Mutating a helical minibinder against a DNA replication protein

The target was a DNA replication protein, possibly just one domain of it. Its binding site was a leucine-rich stretch of helices and loops, with exposed backbone groups and several arginines.

Target sequence: MEQLTRKERLVLGLIPAGCKQAVHKRRLAELTGLSEREAREIIYHLVVEHGLPIGSSTEPGTGGYFIITSAEDMEIATRHLRPRAVKIFKRARALERIAQTMFDKHFKLVLDK

Starting binder, 70 residues: MSKLLKAFERIEKIQEEAKKEFEELLKEAKKSGDGSDEEIEDLKAAIEAAEQNRKNVKQFMELLKKLEKQ

This is the structural model for those sequences.
Amino acid sequence: MEQLTRKERLVLGLIPAGCKQAVHKRRLAELTGLSEREAREIIYHLVVEHGLPIGSSTEPGTGGYFIITSAEDMEIATRHLRPRAVKIFKRARALERIAQTMFDKHFKLVLDK
Amino acid sequence: MSKLLKAFERIEKIQEEAKKEFEELLKEAKKSGDGSDEEIEDLKAAIEAAEQNRKNVKQFMELLKKLEKQ
């Protein structure tokens, strides 16, 4: 909602400004007592639901979170998201085509609605 | 610009709140005697990190404010 949960506040407290200071995913989890998955879900909500400019890097051996404060930060935060989104979209489209082909012969009216 | 500045103002305030919450967790860990040496060191590190993060966000906000006045 509009207010952050306690866990969201603790997580945000540990996220540094700038990609060069990014906090490692494991370290964030250790300091908050959360799992890496739980912390990632919280960061997702901070971005999507609360509109906070938090980026992540998946660069080698170090997944990390940072507050976006520069154009470089923004580029790093988004360069992996676009290819991942494209890959997900391509997979979804492929399955839709398969379903269209498979079901056009048996369930055409149901699928073509 | 004002939406961006507002977002960072919110971040700074939340990071200040987070520091206070970590400080309370540290007090509880010391008081109860249940806190391991490792947990206590982690809480101290979290307090330092939250304060440093807050300071860096505030510094960035002051830069943004100066740019708006130009």
């Amino acid at each position: 909602m509009e207010q952050l949960t306690r866990k969201e506040r603790l997580v945000l407290g540990l996220i540094p400004a700038g990609c060069k200071q990014a906090v490692h995913k494991r370290r964030l989890a250790e300091l908050t007592g959360l799992s890496e998955r739980e912390a990632r879900e919280i960061i997702y909500h901070l971005v999507v639901e609360h509109g906070l400019p938090i980026g992540s890097s998946t660069e080698p051996g170090t997944g990390g979170y940072f507050i976006i404060t520069s154009a470089e930060d923004m580029e790093i935060a988004t360069r992996h998201l676009r290819p991942r989104a494209v890959k997900i979209f391509k997979r979804a489209r492929a399955l839709e085509r398969i379903a269209q082909t498979m079901f056009d012969k048996h369930f055409k009216l149901v699928l073509d609605k | 610009m004002s939406k961006l500045l507002k977002a960072f103002e919110r971040i700074e305030k939340i990071q200040e709140e987070a520091k206070k919450e970590f400080e309370e967790l540290l007090k509880e860990a010391k008081k109860s005697g249940d806190g391991s040496d490792e947990e206590i060191e982690d809480l101290k590190a979290a307090i330092e990190a939250a304060e440093q993060n807050r300071k860096n966000v505030k510094q960035f906000m002051e830069l943004l404010k100066k740019l708006e006045k130009q």

The binder met this site with two helices, and each mutant was built on the running best and compared with it. All structures and binding effects here were computed, so none is an experimental finding.

The first mutant was N56I, at a helix 2 asparagine that only grazed target A17. It was predicted to bind much more loosely. The isoleucine still just brushed A17, and binder A18 gained contact with target L10, so the contacts did not explain the drop.

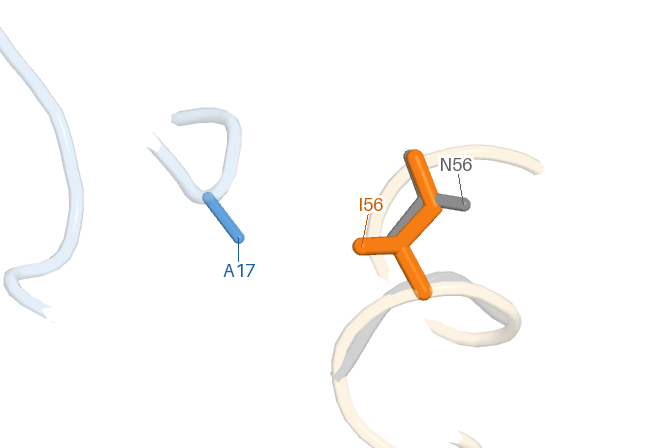
N56I beside target A17, with the old side chain gray, the new one orange and target residues blue. Dashes in these pictures mark polar contacts in a single prediction; the text follows the consensus of the predictions, so the two can differ.

I14N changed a helix 1 isoleucine that rested against target L4, R9 and L12. When the binder carried it, predicted affinity fell. The asparagine kept L4 and R9 but lost L12, and binder Q15 lost its hydrogen bonds to the target backbone. Hydrophobic packing here probably helped hold that neighbor in place.

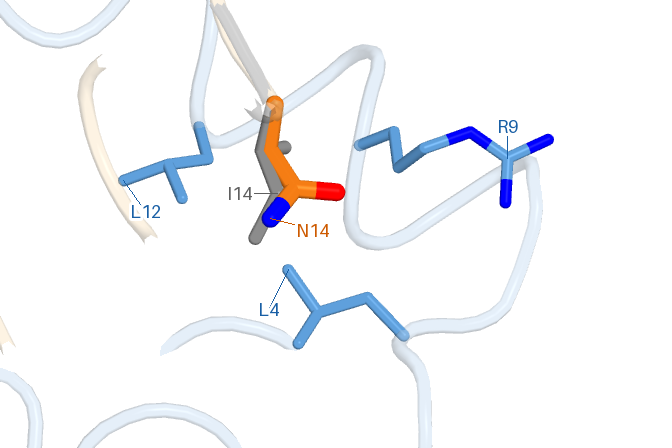
I14N with target L4, R9 and L12, the old binder overlaid on the new pose.

Q15R and E17V came together on helix 1. The glutamine had hydrogen-bonded to the backbone of target L12 and I15 and touched G13, while the glutamate lay against target R9. With the running best as the baseline, the pair sharply lowered modelled affinity. No reliable pose emerged. Arginine may have fitted the glutamine's backbone site poorly, but either mutation could have been responsible.

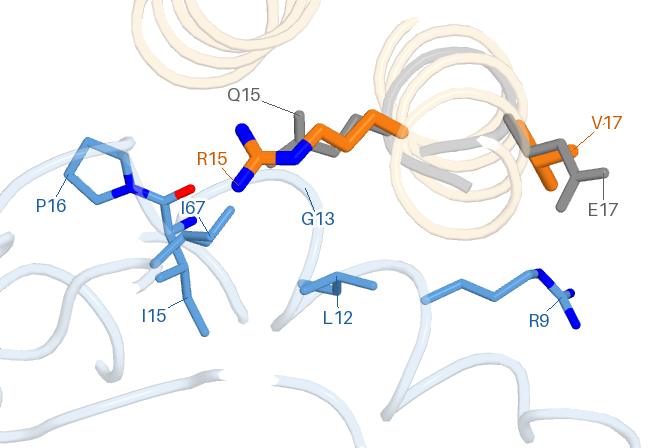
Q15R and E17V overlaid on the earlier pose, near target R9, L12, G13 and I15.

I11V shortened a helix 1 side chain nestled among target L12, L52, P53 and I67. The prediction was that it left binding about unchanged, and it was not kept. Valine reached only L12. Elsewhere, binder L25 gained target R6, while binder F8 and E21 lost their packing with target T69 and L10, respectively. The patch apparently tolerated a smaller hydrophobic residue.

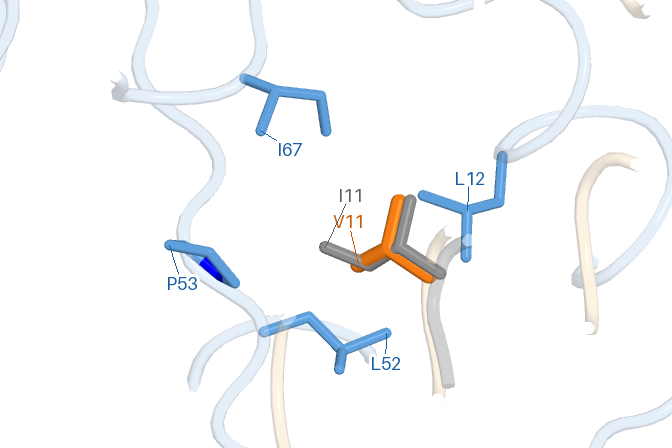
I11V among target L12, L52, P53 and I67.

Next came R10N with A46D. The helix 1 arginine had hydrogen-bonded to target H50 and the backbone of E2 and H50, and the helix 2 alanine skimmed target L14 and L31. Upon these mutations, the complex was predicted to form far less readily. The binder could not be placed with confidence. A carboxylate beside two leucines was a plausible cost, though neither mutation was tested alone.

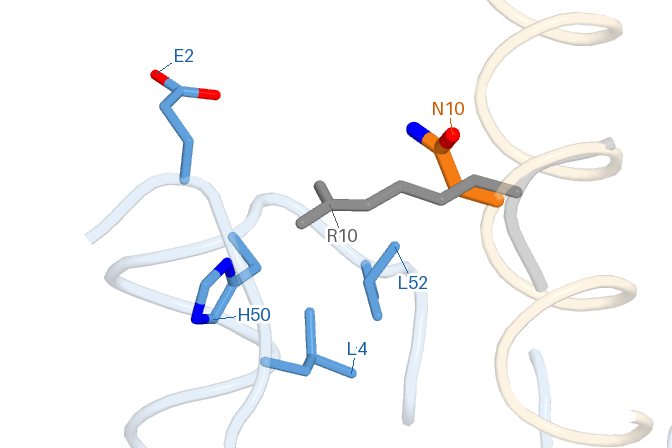
R10N overlaid on the earlier pose, with target E2, L4, H50 and L52.

F8M was paired with N53Y. On helix 1, the phenylalanine had covered target P53, I67 and T69. On helix 2, the asparagine hydrogen-bonded to the backbone of target G13 and L14 and touched P16. This mutant was computed to bind far more loosely, and its pose was uncertain. Tyrosine probably could not reproduce the small amide's bonds, although F8M may have contributed.

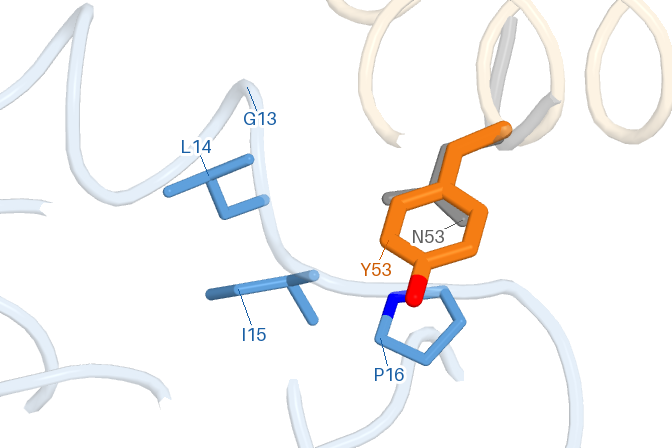
N53Y beside target G13, L14, I15 and P16.

A46E and F60A changed two helix 2 residues, the alanine near target L14 and L31 and a phenylalanine leaning on target T69. With both in the binder, expected affinity fell steeply. There was no dependable pose to inspect. Charge beside the leucines, loss of the ring, or both could have been the cause.

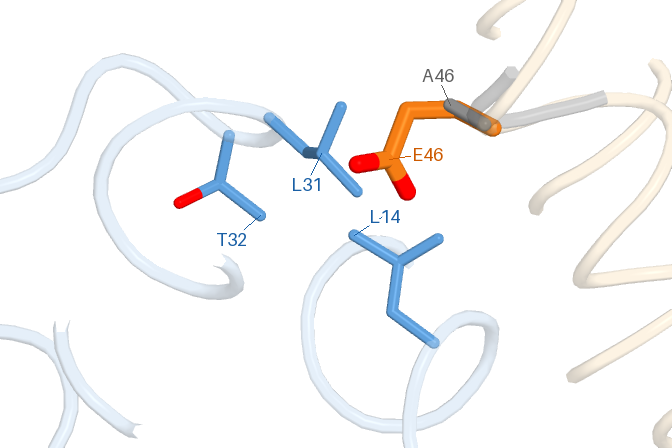
A46E overlaid on the earlier pose, near target L14, L31 and T32.

E21W replaced a helix 1 glutamate that formed salt bridges with target R6 and R9 and touched L10. Relative to the running best, it greatly lowered predicted affinity, leaving no clear binding mode. Tryptophan is bulky and uncharged, so it likely made a poor partner for the two arginines.

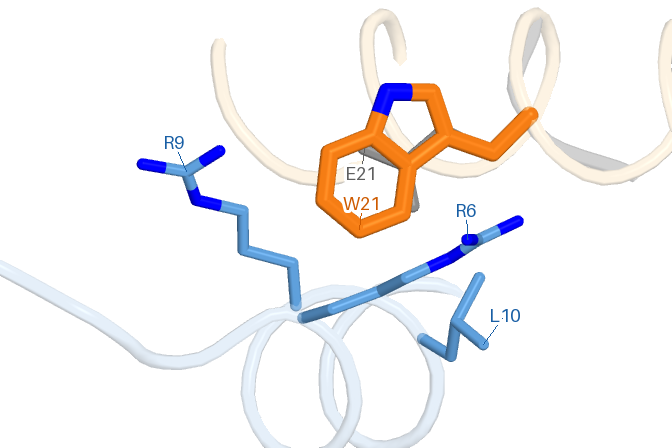
E21W with target R6, R9 and L10.

A18W and A45M enlarged two alanines. The first, on helix 1, sat just within reach of target R9, L10 and G13, and the second, on helix 2, grazed target R27 and L31. The calculation suggested much weaker binding and gave no trustworthy pose. I suspect tryptophan had no room against the target helix, but the methionine's share could not be separated.

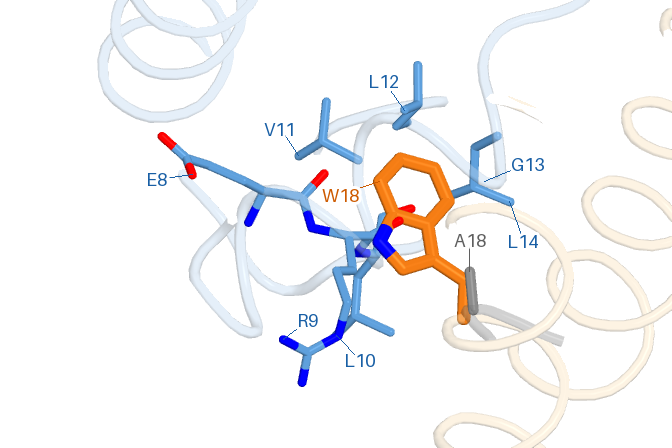
A18W overlaid on the earlier pose, against target E8 through L14.

E21Y returned to the glutamate bridging target R6 and R9. Upon this mutation, the modelled complex formed much less readily, with no well-defined arrangement. Two aromatics had now behaved alike here, which pointed to the lost negative charge, the added bulk, or both.

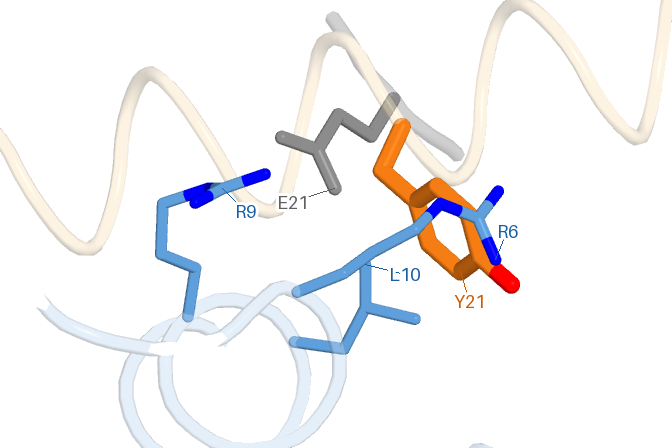
E21Y overlaid on the earlier pose, with target R6, R9 and L10.

F60V swapped the ring resting on target T69 for a small branched side chain. This mutant was predicted to bind about like the running best and was not kept. Valine still touched T69, suggesting that the contact did not require an aromatic ring.

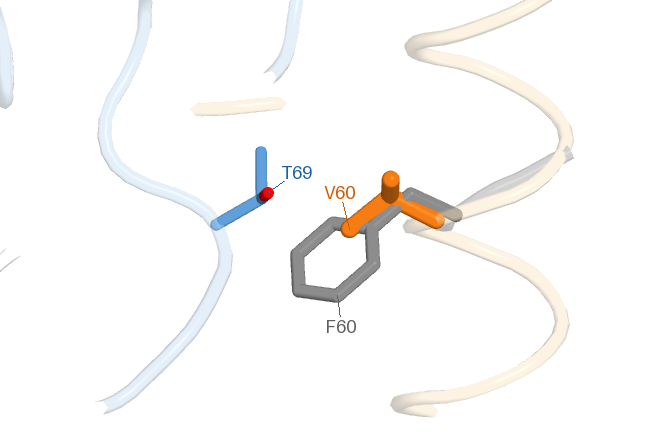
F60V next to target T69.

L25I and F60L altered a helix 1 leucine that brushed target R6, plus the same phenylalanine at target T69. With the binder carrying both, computed affinity held roughly steady, and neither was retained. Isoleucine settled against R6 and leucine kept T69, while binder F8 lost target P53. Such conservative changes may simply have traded minor contacts.

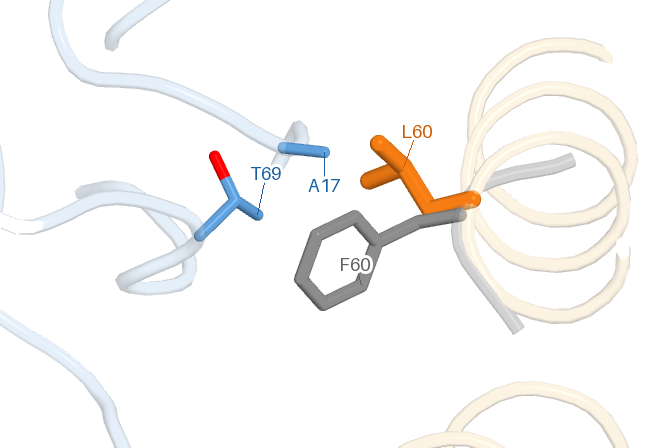
F60L with target A17 and T69.

Q15K and E48R changed the glutamine bonded to the backbone of target L12 and I15, and a helix 2 glutamate with no lasting target contact. Against the running best, they lowered predicted affinity drastically, and the pose was unresolved. Losing the glutamine's hydrogen bonds seemed the likelier cause, though extra positive charge may also have suited this arginine-bearing site poorly.

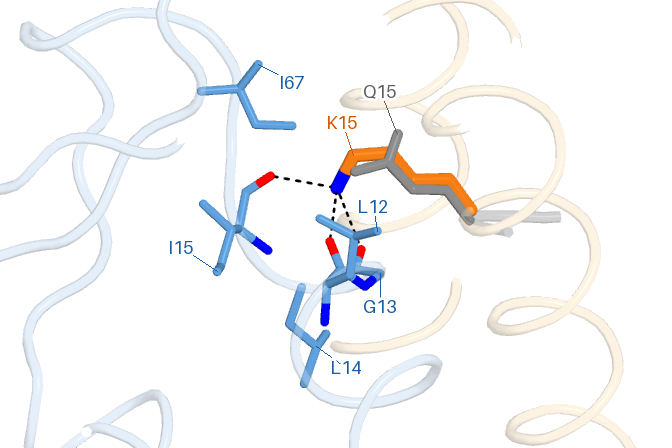
Q15K near target L12, G13, L14, I15 and I67.

D42N neutralized a helix 2 aspartate that formed a salt bridge with target R27 and lay against L31. The prediction was much stronger binding, and this mutant became the running best. Asparagine hydrogen-bonded to R27 and kept L31. A neutral amide may have been easier to bury beside the leucine, and may have avoided repulsion from nearby target E30.

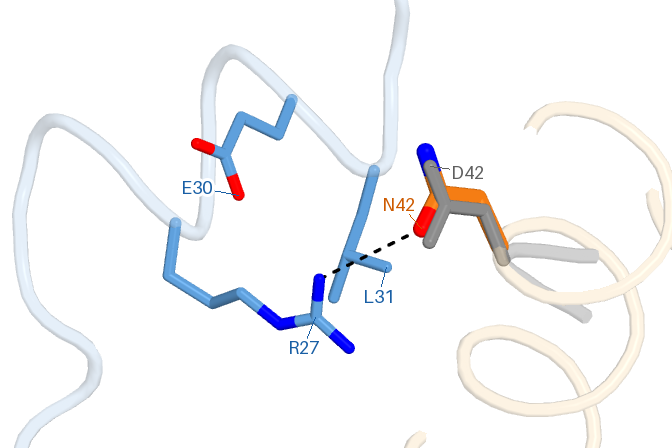
D42N with target R27, E30 and L31.

On that background, A46V and F60A changed the alanine skimming target L14 and L31 and the ring on target T69. Upon these mutations, the complex was expected to form far less readily. No convincing pose was found. Valine is uncharged, so crowding could explain all three substitutions at binder position 46. However, each came with a second mutation, twice F60A, so the cause stayed open.

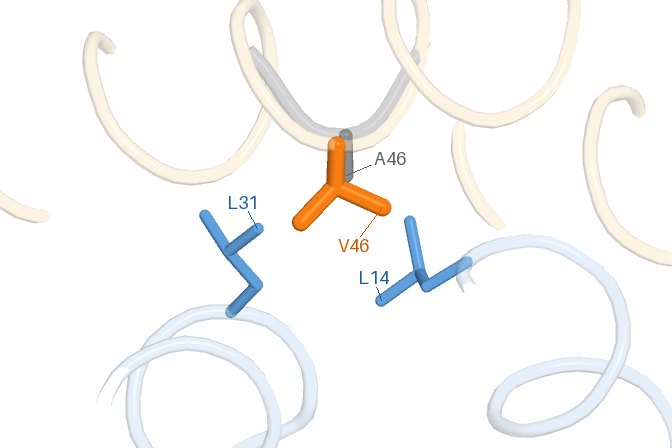
A46V overlaid on the earlier pose, beside target L14 and L31.

F8V and R10F came together on helix 1. The phenylalanine had covered target P53, I67 and T69, while the arginine now formed a salt bridge with target E2 and bonded to the backbone of E2 and H50. The mutant was predicted to bind more tightly, so both mutations joined D42N in the running best. Binder V8 made no steady contact, but F10 nestled against target M1, L4 and L52. That hydrophobic packing may have outweighed the lost contacts, though neither mutation was isolated.

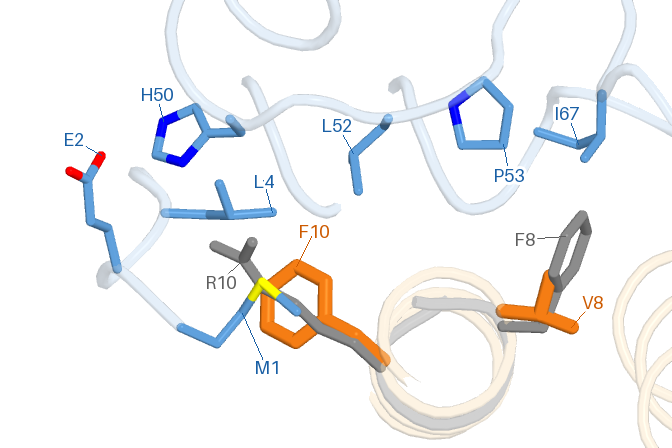
R10F and F8V with target M1, E2, L4, H50, L52, P53 and I67.

F60M put methionine in place of the ring on target T69. Once the binder carried it, modelled affinity fell. Methionine still touched T69, as valine and leucine had, so the contacts did not explain the difference. Its flexibility or the changed background might have mattered.

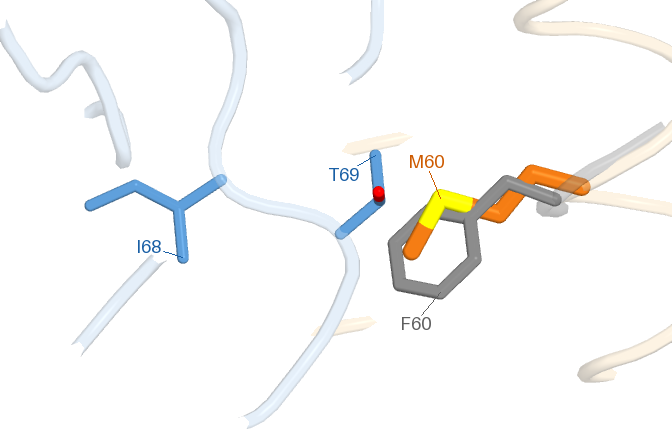
F60M beside target I68 and T69.

A49Q lengthened a helix 2 alanine that lightly touched target G13 and L14. It kept predicted affinity near the baseline of the running best and was not carried forward. Glutamine lay against L14, so there seemed to be room here, but little to gain from this side chain.

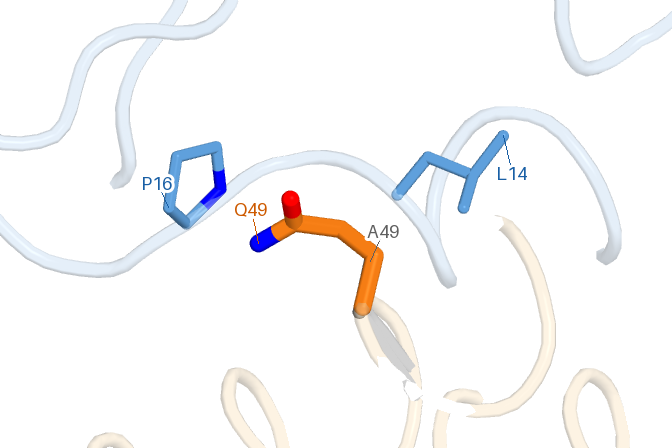
A49Q near target L14 and P16.

Q15Y replaced the glutamine that touched target G13 and bonded to the backbone of L12 and I15. The calculation indicated that it weakened binding greatly. Tyrosine kept G13 and the bond to I15 but lost the bond to L12. Binder I11 also lost target L12 and P53, and binder N53 lost its bond to target L14. The ring probably disturbed the seating of both helices, and a need for glutamine's size and amide would fit the arginine and lysine mutants too.

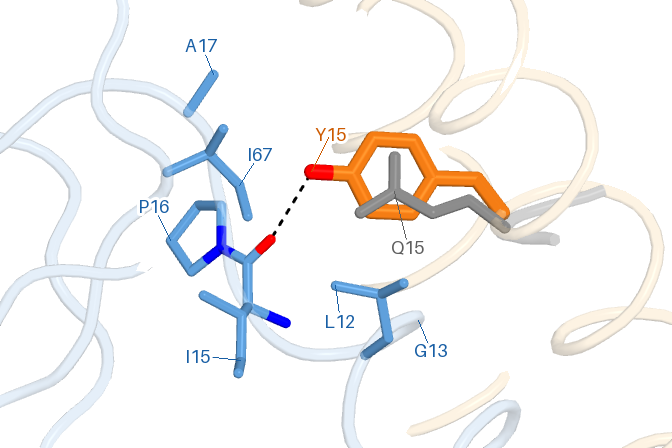
Q15Y with target L12, G13, I15, P16, A17 and I67.

The best design overall carried F8V, R10F and D42N. It was predicted to bind far better than the start, with a confidently modelled interface.

Final sequence: MSKLLKAVEFIEKIQEEAKKEFEELLKEAKKSGDGSDEEIENLKAAIEAAEQNRKNVKQFMELLKKLEKQ

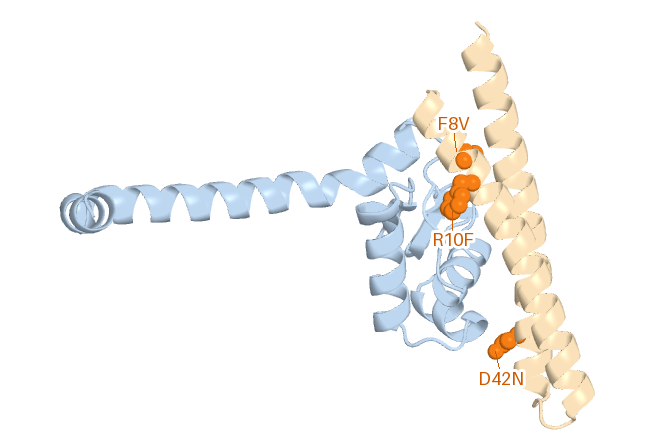
The final complex, with the target pale blue, the binder pale orange and side chains that differ from the start as orange spheres.

For this target, the predictions favored hydrophobic side chains at binder positions 10, 11 and 14, covering target M1, L4, L12, L52, P53 and I67, with the caveat that F10 arrived together with V8. Binder F22, never mutated, extended the packing to target L10 and L14. The favored polar residues were binder Q15 and N53 as amides against the target backbone, E21 as an acid between target R6 and R9, and N42 as a neutral amide beside target R27 and L31. Binder position 60 tolerated valine or leucine in the starting background, while methionine fared worse in the later one.

The predictions argued against a polar residue like asparagine at binder position 14, aromatics at 15 or 21, and isoleucine at 56. More tentatively, since the evidence came from double mutants, they favored keeping alanine at 18 and 46 and avoiding positive charge at 15.